# A minibinder interface with a Thermus response regulator

The starting design is a 79-residue minibinder that lies along a strand of its target, a response regulator from Thermus.

Target sequence: MRWAWVVDDSPERYEVLGLFLQSRWGVEAVRFSPEVPEDFGEAWVVSLDYHLAGCTALEALKRLPPERLAGRLYVVHSTAGLEATLLEDWLRKQGLEVIRYPYTLIRMEVRPKRRLGRSGPVQPPG

Starting design: MRVRVTLDKPEGQPVLLRIITDGKVYRYFSRGPLTVEIEAEDDTVTIYIYQQSPEGEEVTITVDEASEYGMSVDVVEVN

In silico complex, binder last:
């Protein structure tokens, strides 16, 4: 069974992170947690944000025994460029396989066309 | 209103589209191009598109800017 563990404290990102891991690496099940767990178990892929609610992923990973980190692929999905690089570099120094795989979120609000009248700046959404 | 969202993405590129209106969330996942239409009673339709990108960013754009991101959004009908 190929399953993944995603560490991210933003639940709204759960679905996209899971779907993208499934699409890229063929994982069959995905677990989510807001913190780095004490043990990733037999997770084949671990995907990490950098900034978590009480600490960084890097700080949390450093507290784990090295043997609990071994034997899997690490994915850095953080969009924070410098921080993602620090995490990526540290993981590589531990001899772990790591890949950067962020996504872009595009947001827009759509409203009905404005009625005829003055041309002017677009009003704020909502 | 009726809103049409067209994603002109290369085949095999994963995209998640979320459309939020009328207190509901519509979800569409595609590996390539996608066209959907949503009928909305609300006067606002919020659209979230998630796509893989080397830069990884969060941006808010207007409908007029959608073509710069490989998509179009048309309001087909208004109240």
């Amino acid at each position: 069974m190929r399953w993944a563990w995603v560490v991210d404290d933003s639940p709204e990102r759960y679905e996209v992170l899971g779907l993208f891991l499934q699409s890229r690496w063929g994982v069959e099940a995905v677990r989510f947690s807001p913190e780095v767990p004490e043990d990733f178990g037999e997770a084949w892929v671990v995907s990490l944000d950098y900034h978590l609610a009480g600490c960084t992923a890097l700080e949390a990973l450093k507290r784990l025994p090295p043997e609990r980190l071994a034997g899997r692929l690490y994915v850095v999905h953080s969009t924070a460029g410098l921080e993602a690089t620090l995490l990526e570099d540290w993981l590589r120094k531990q001899g772990l396989e790591v890949i950067r795989y962020p996504y872009t979120l595009i947001r827009m609000e759509v409203r009905p066309k404005r009625r005829l009248g003055r041309s002017g700046p677009v009003q704020p959404p909502g | 209103m009726r809103v049409r969202v067209t994603l002109d993405k290369p085949e095999g590129q994963p995209v998640l589209l979320r459309i939020i209106t009328d207190g509901k969330v519509y979800r569409y996942f595609s590996r390539g191009p996608l066209t959907v239409e949503i009928e909305a009673e609300d006067d606002t339709v919020t659209i979230y598109i998630y796509q893989q990108s080397p830069e990884g960013e969060e941006v808010t754009i207007t409908v007029d800017e959608a073509s710069e991101y490989g998509m179009s959004v048309d309001v087909v009908e208004v109240n």

Binder residues V45 to Q51 and E57 to I61 form backbone hydrogen bonds with the target strand between T104 and V110. The binder's sheet also meets a target helix carrying E15, V16, L19, F20 and S23. All structures and binding outcomes here are computed, not measured.

Each step edits the incumbent, the best design so far. Edited residues belong to the binder, and the partners they contact belong to the target.

## The paired strands and neighbouring helix

Step 1 combines F29Y, I47L and E58K. F29 rests on L19 and F20, I47 on V110, and E58 on L105. The variant is expected to be a weaker binder, and the start remains the incumbent. Y29 trades F20 for a hydrogen bond to S23, L47 adds packing with M108, and K58 keeps L105. The lost aromatic contact may be the cost.

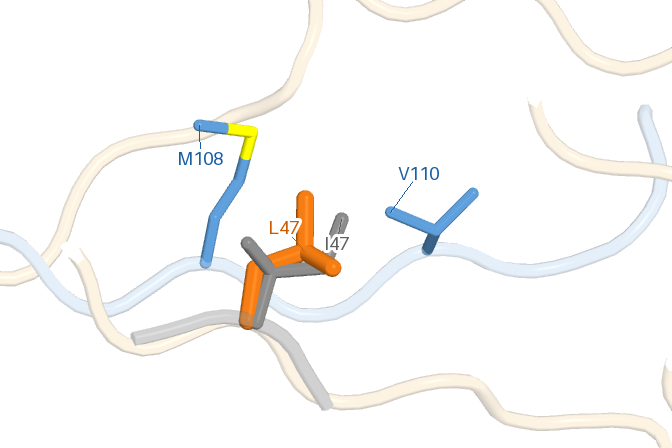
I47L beside target M108 and V110, with the old side chain gray, the new one orange and target residues blue. Throughout, dashed lines are the polar contacts of just the one model drawn; a bond that most other predictions lack is treated as absent in the text.

Step 2 makes M1E, L16I and R27Q. M1 touches R111 and P112, L16 touches E15, V16 and L19, and R27 forms a salt bridge with E15. A much weaker binder is expected. E1 meets P112 and K113, I16 exchanges E15 for F20, and Q27 hydrogen-bonds to E15. A neutral amide probably complements that carboxylate less well than arginine.

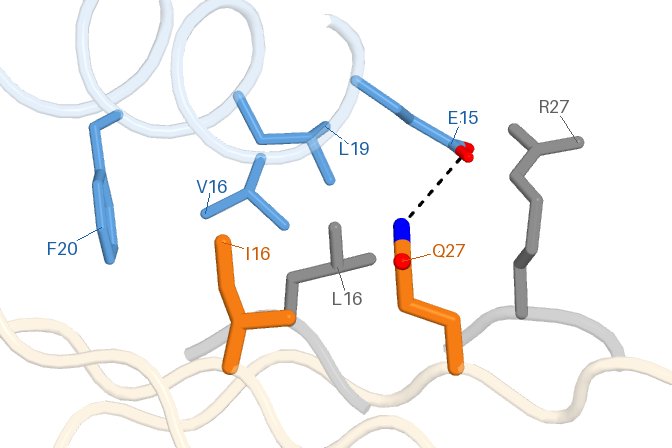
L16I and R27Q with target E15, V16, L19 and F20.

Step 3 introduces T46H, Y48S and Q51D. T46 grazes the target strand, Y48 covers L105 and R107, and Q51 pairs with the T104 backbone. This design is expected to bind far more weakly and cannot be placed reliably. Removing an aromatic ring and adding aspartate, a poor strand former, could both undermine pairing.

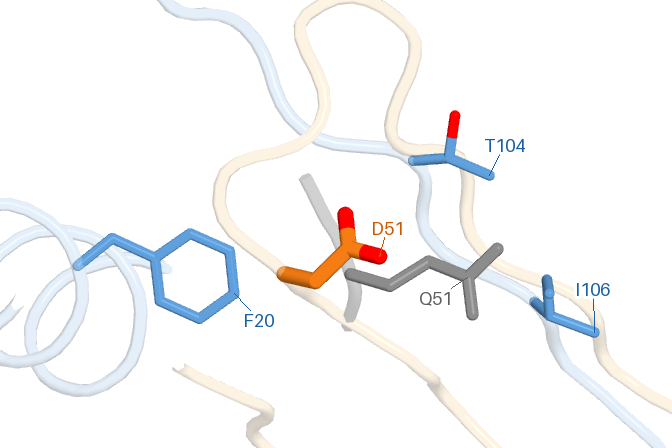
Q51D overlaid on the incumbent's pose, near target F20, T104 and I106.

Step 4 tries V45L, Q51F and E57K. The old residues bond through their backbones: V45 to V110, Q51 to T104, and E57 to T104 and L105. Expected binding is essentially unchanged, so the edits are dropped. L45 reaches P112 and F51 lies against T104 and I106, but losses, including E57's packing against T104, may offset these gains.

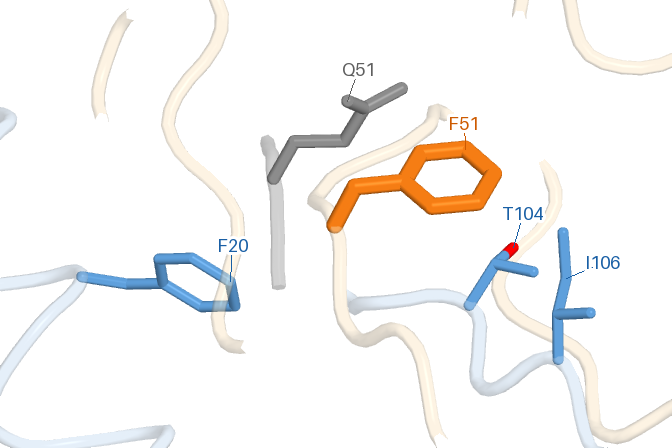
Q51F with target F20, T104 and I106.

In step 5, the edits are R18S, F29Y and Y50I. R18 forms a salt bridge with E15, F29 touches L19 and F20, and Y50 sits among V16, Y103 and L105. Predicted binding falls sharply. The bridge disappears and Y29 shifts to S23. I50 keeps the same neighbours but may fill the space between helix and strand less well.

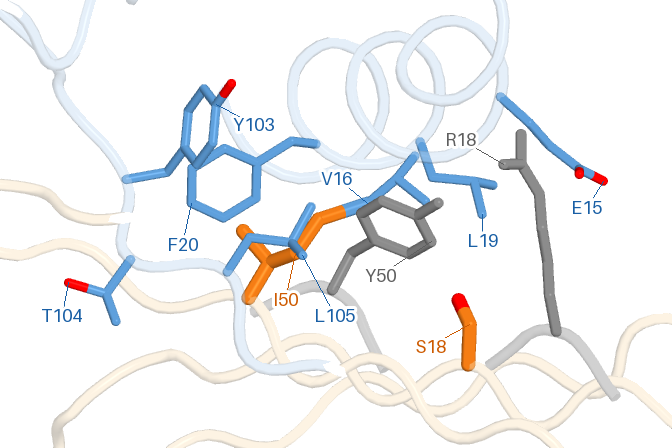
Y50I and R18S with target E15, V16, L19, Y103 and L105.

Step 6 applies V3T, L16H and I47V. V3 and I47 contact V110, while L16 leans on the target helix. The result is expected to be a much weaker binder, with no dependable placement. Making these hydrophobic side chains smaller or more polar may disturb the interface or the binder's own fold.

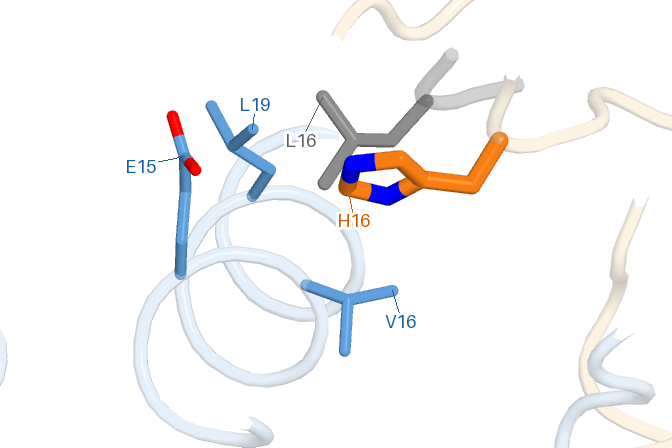
L16H overlaid on the incumbent's pose, near target E15, V16 and L19.

Step 7 pairs D43W, at a P112 contact, with Y50L, among V16, Y103 and L105. Binding is predicted to be far weaker. W43 meets V122 and P124 in the target's tail, and binder R18 loses its bridge to E15. L50 retains its partners but, like isoleucine, may substitute poorly for a flat ring.

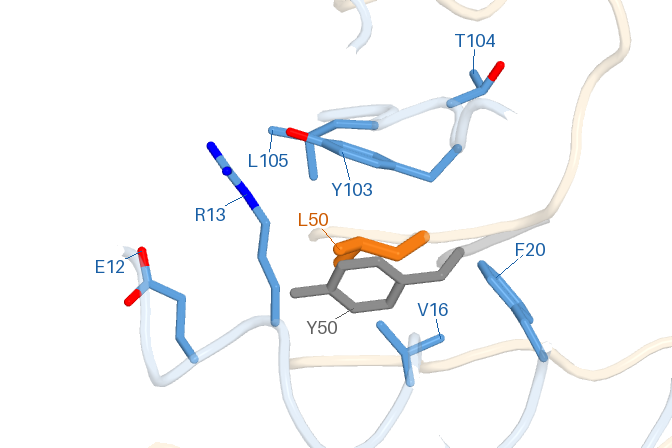
Y50L with target V16, F20, Y103 and L105.

Step 8 makes Q51F, V59L and V78I. Q51 pairs with T104, V59 pairs with L105 and R107 while touching I106, and V78 touches P112. This variant is expected to be a stronger binder and becomes the incumbent. F51 adds packing against T104 and I106, L59 keeps only its backbone bonds, and I78 has no lasting contact. The ring plausibly helps by covering nonpolar surface, although step 4 includes it without net gain.

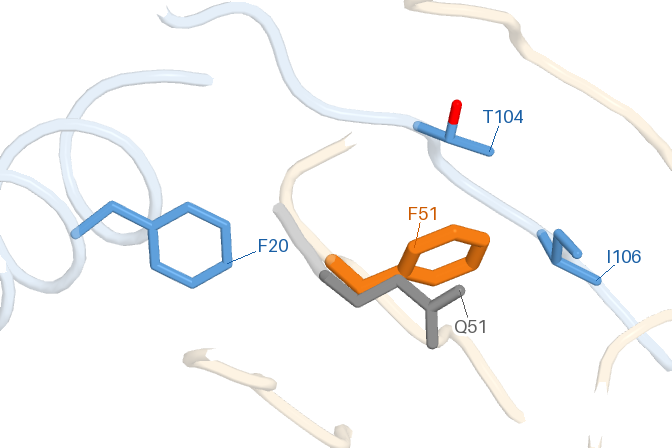
Q51F beside target F20, T104 and I106.

Step 9 combines P14I, I49T and the reversion L59V. P14 touches F20, I49 pairs with I106, and L59 with L105 and R107. A far weaker binder than the new incumbent is expected. I14 and T49 keep their partners, but the binder shifts and V59 disengages. Since valine pairs normally in the starting design, polar T49 is a plausible contributor.

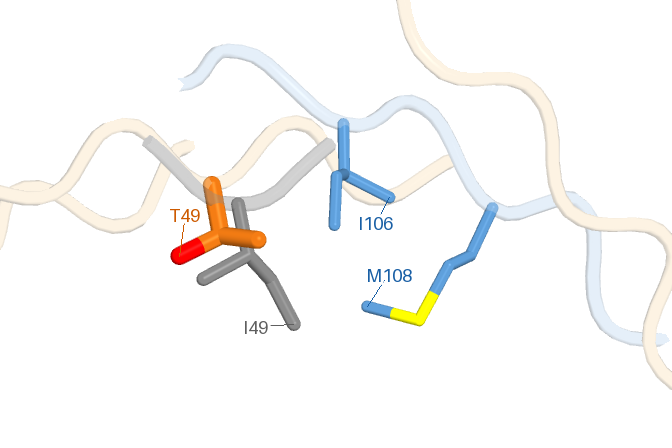
I49T with target I106 and M108.

## The binder's loop and surrounding sheet

Step 10 introduces V3F, I47Q and E57M. V3 grazes V110, I47 lies against M108 and V110, and the E57 backbone bonds to T104 and L105. Expected binding drops steeply, and no reliable arrangement emerges. Glutamine in a nonpolar patch, or crowding by F3, might be responsible.

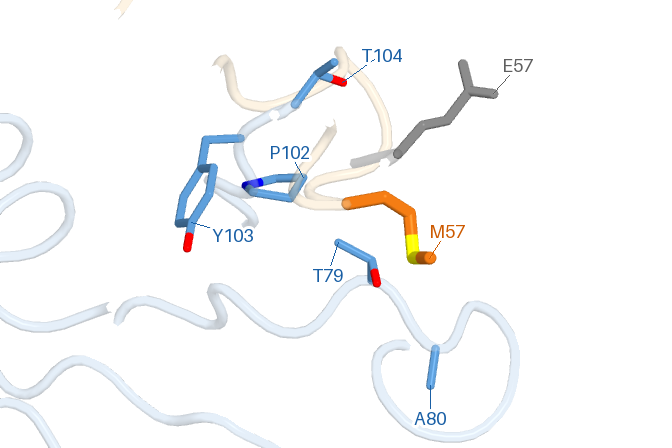
E57M overlaid on the incumbent's pose, near target T79, Y103 and T104.

Step 11 tries E55D, G56K and E77D. E55 skims T104, the G56 backbone bonds to it, and E77 has no persistent partner. The variant is expected to be a much weaker binder. D55 now bonds to T104, but positions 56 and 57 no longer do, and K56 meets T79. The loop may need a conformation that glycine adopts more easily.

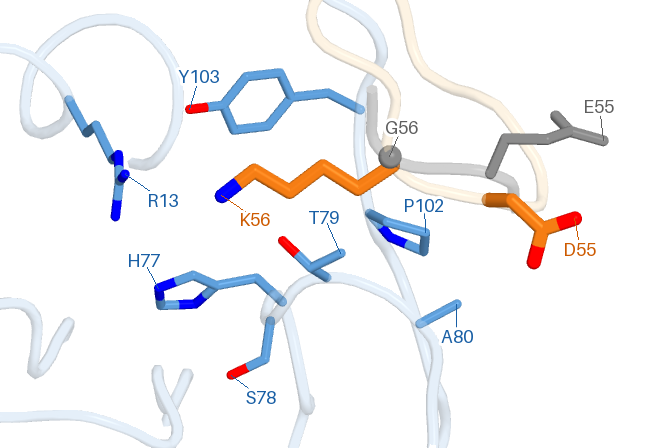
G56K and E55D with target T79, P102 and Y103.

Step 12 applies R18K, Y50T and E55D. R18 bridges to E15, Y50 contacts V16, Y103 and L105, and E55 lies near T104. Far weaker binding is predicted. The binder docks differently, and none of the new residues holds a contact. Loss of the large ring is a likely factor, consistent with steps 5 and 7.

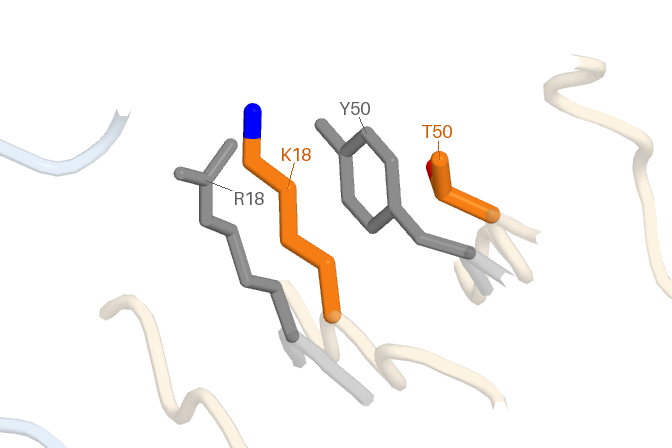
Y50T and R18K, with the incumbent overlaid on the variant's pose.

## Side chains along the target strand and helix

Step 13 makes F29Y, T46S and Y69F. F29 touches L19, F20 and S23, T46 touches R107, and Y69 touches I106. A weaker binder is expected. S46 hydrogen-bonds to E109, F69 keeps I106, and Y29 bonds to S23 but again leaves F20. The new polar bonds may not repay the lost aromatic packing.

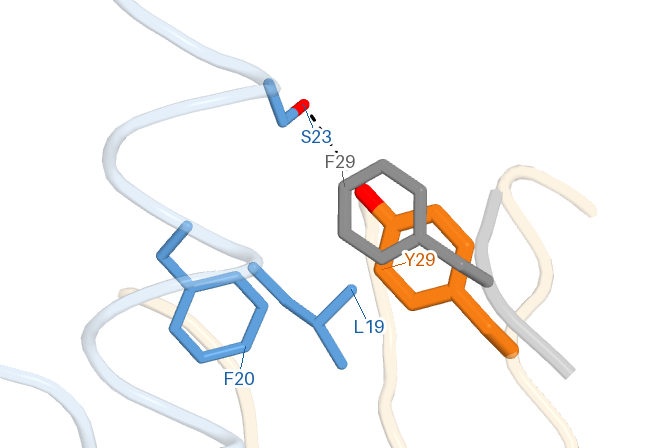
F29Y with target L19, F20 and S23.

In step 14, the edits are V45I, T46Y and V63E. V45 pairs with the V110 backbone, T46 touches R107, and V63 rests on V110. The design is expected to be a stronger binder, and all three edits carry forward. I45 reaches P112, Y46 lies on E109, and E63 retains V110. Binder D43 and E58 gain salt bridges to R111 and R107, respectively. Fuller packing and charge pairing may both contribute.

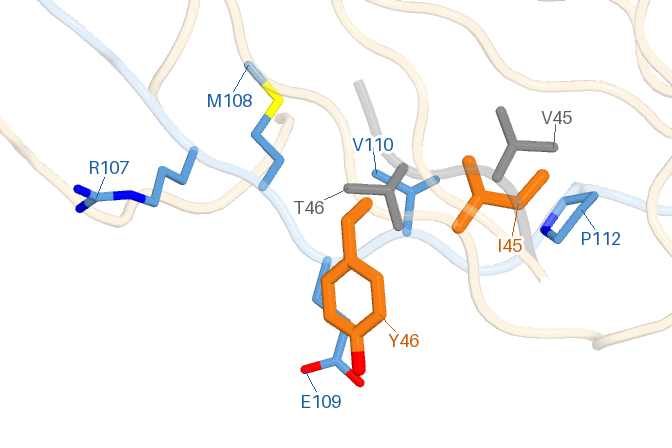
V45I and T46Y with target R107, E109, V110 and P112.

Step 15 pairs Y48V with Y69H. Y48 covers L105 and R107, and Y69 contacts I106. Predicted binding is much weaker. Both replacements keep those partners, so these contacts do not explain the drop, though binder N79 loses a hydrogen bond to R118. Smaller side chains may bury the target strand less fully.

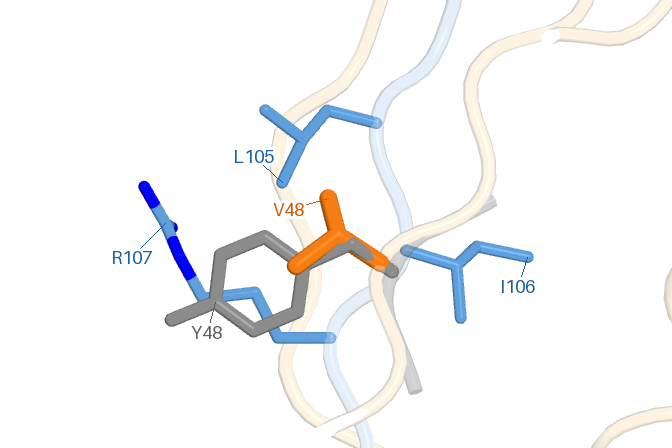
Y48V with target L105, I106 and R107.

Step 16 tries I49L and E57Y. I49 both pairs with and presses against I106, while the E57 backbone bonds to T104 and L105. This variant is expected to be a weaker binder. The backbone bonds persist, but the packing against I106 goes, as does binder N79's bond to R118. Beta-branched isoleucine may suit this strand position better.

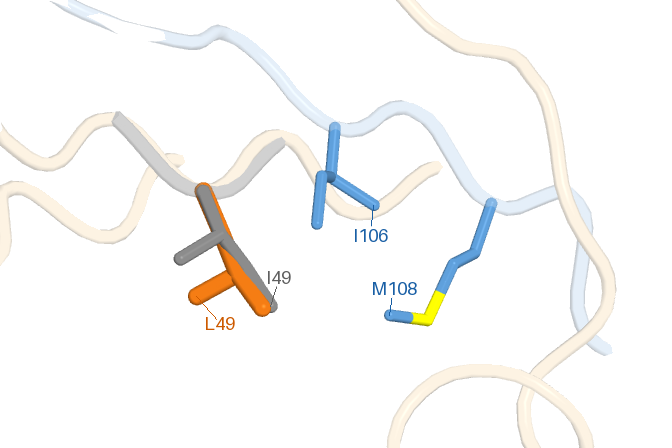
I49L with target I106 and M108.

Step 17 combines Q52P and E57D. Q52 touches Y101, and E57 makes backbone bonds to T104 and L105. A stronger binder is expected, and it becomes the incumbent. P52 meets both F20 and Y101, and D57 preserves the backbone bonds. Proline may fit these aromatic rings while stiffening the strand's end. Binder N79 loses R118 here too, suggesting that bond is dispensable.

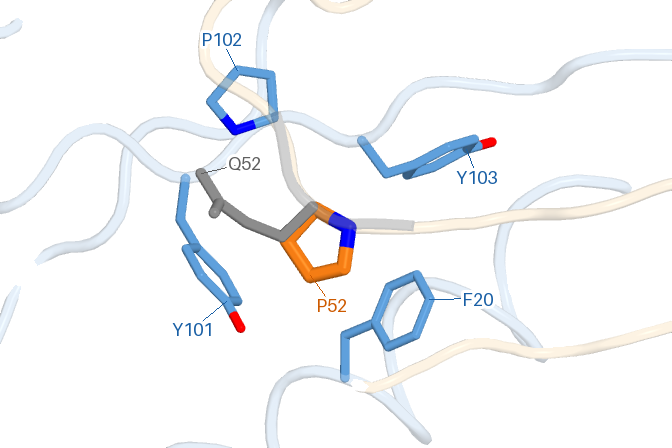
Q52P with target F20, Y101, P102 and Y103.

## The interface as a whole

The best design comes from step 17 and carries V45I, T46Y, Q51F, Q52P, E57D, V59L, V63E and V78I. It is expected to be a much stronger binder than the start, and its interface is predicted with confidence.

Final sequence: MRVRVTLDKPEGQPVLLRIITDGKVYRYFSRGPLTVEIEAEDDTIYIYIYFPSPEGDELTITEDEASEYGMSVDVVEIN

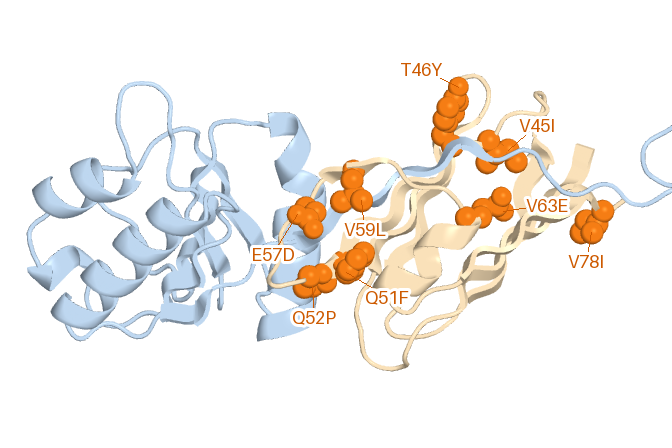
The final complex, with the target pale blue, the binder pale orange and side chains that differ from the start as orange spheres.

The predictions favor backbone pairing with target T104 to V110 through binder positions 45, 47, 49, 51, 57, 59 and 61. Hydrophobic side chains accompany that pairing: isoleucine at 45, 47 and 49, and phenylalanine at 51. Between them, tyrosines at 46, 48 and 50 cover the target strand, and proline at 52 meets target F20 and Y101. Facing the target helix, the preferred binder residues are leucine at 16, phenylalanine at 29, and arginines at 18 and 27 opposite target E15.

The predictions disfavor shrinking binder Y48 or Y50, placing polar residues at 16, 47 or 49, adding a hydroxyl to F29, removing either arginine, and replacing G56. Because every step changes several residues, each of these preferences is inferred from combinations of edits.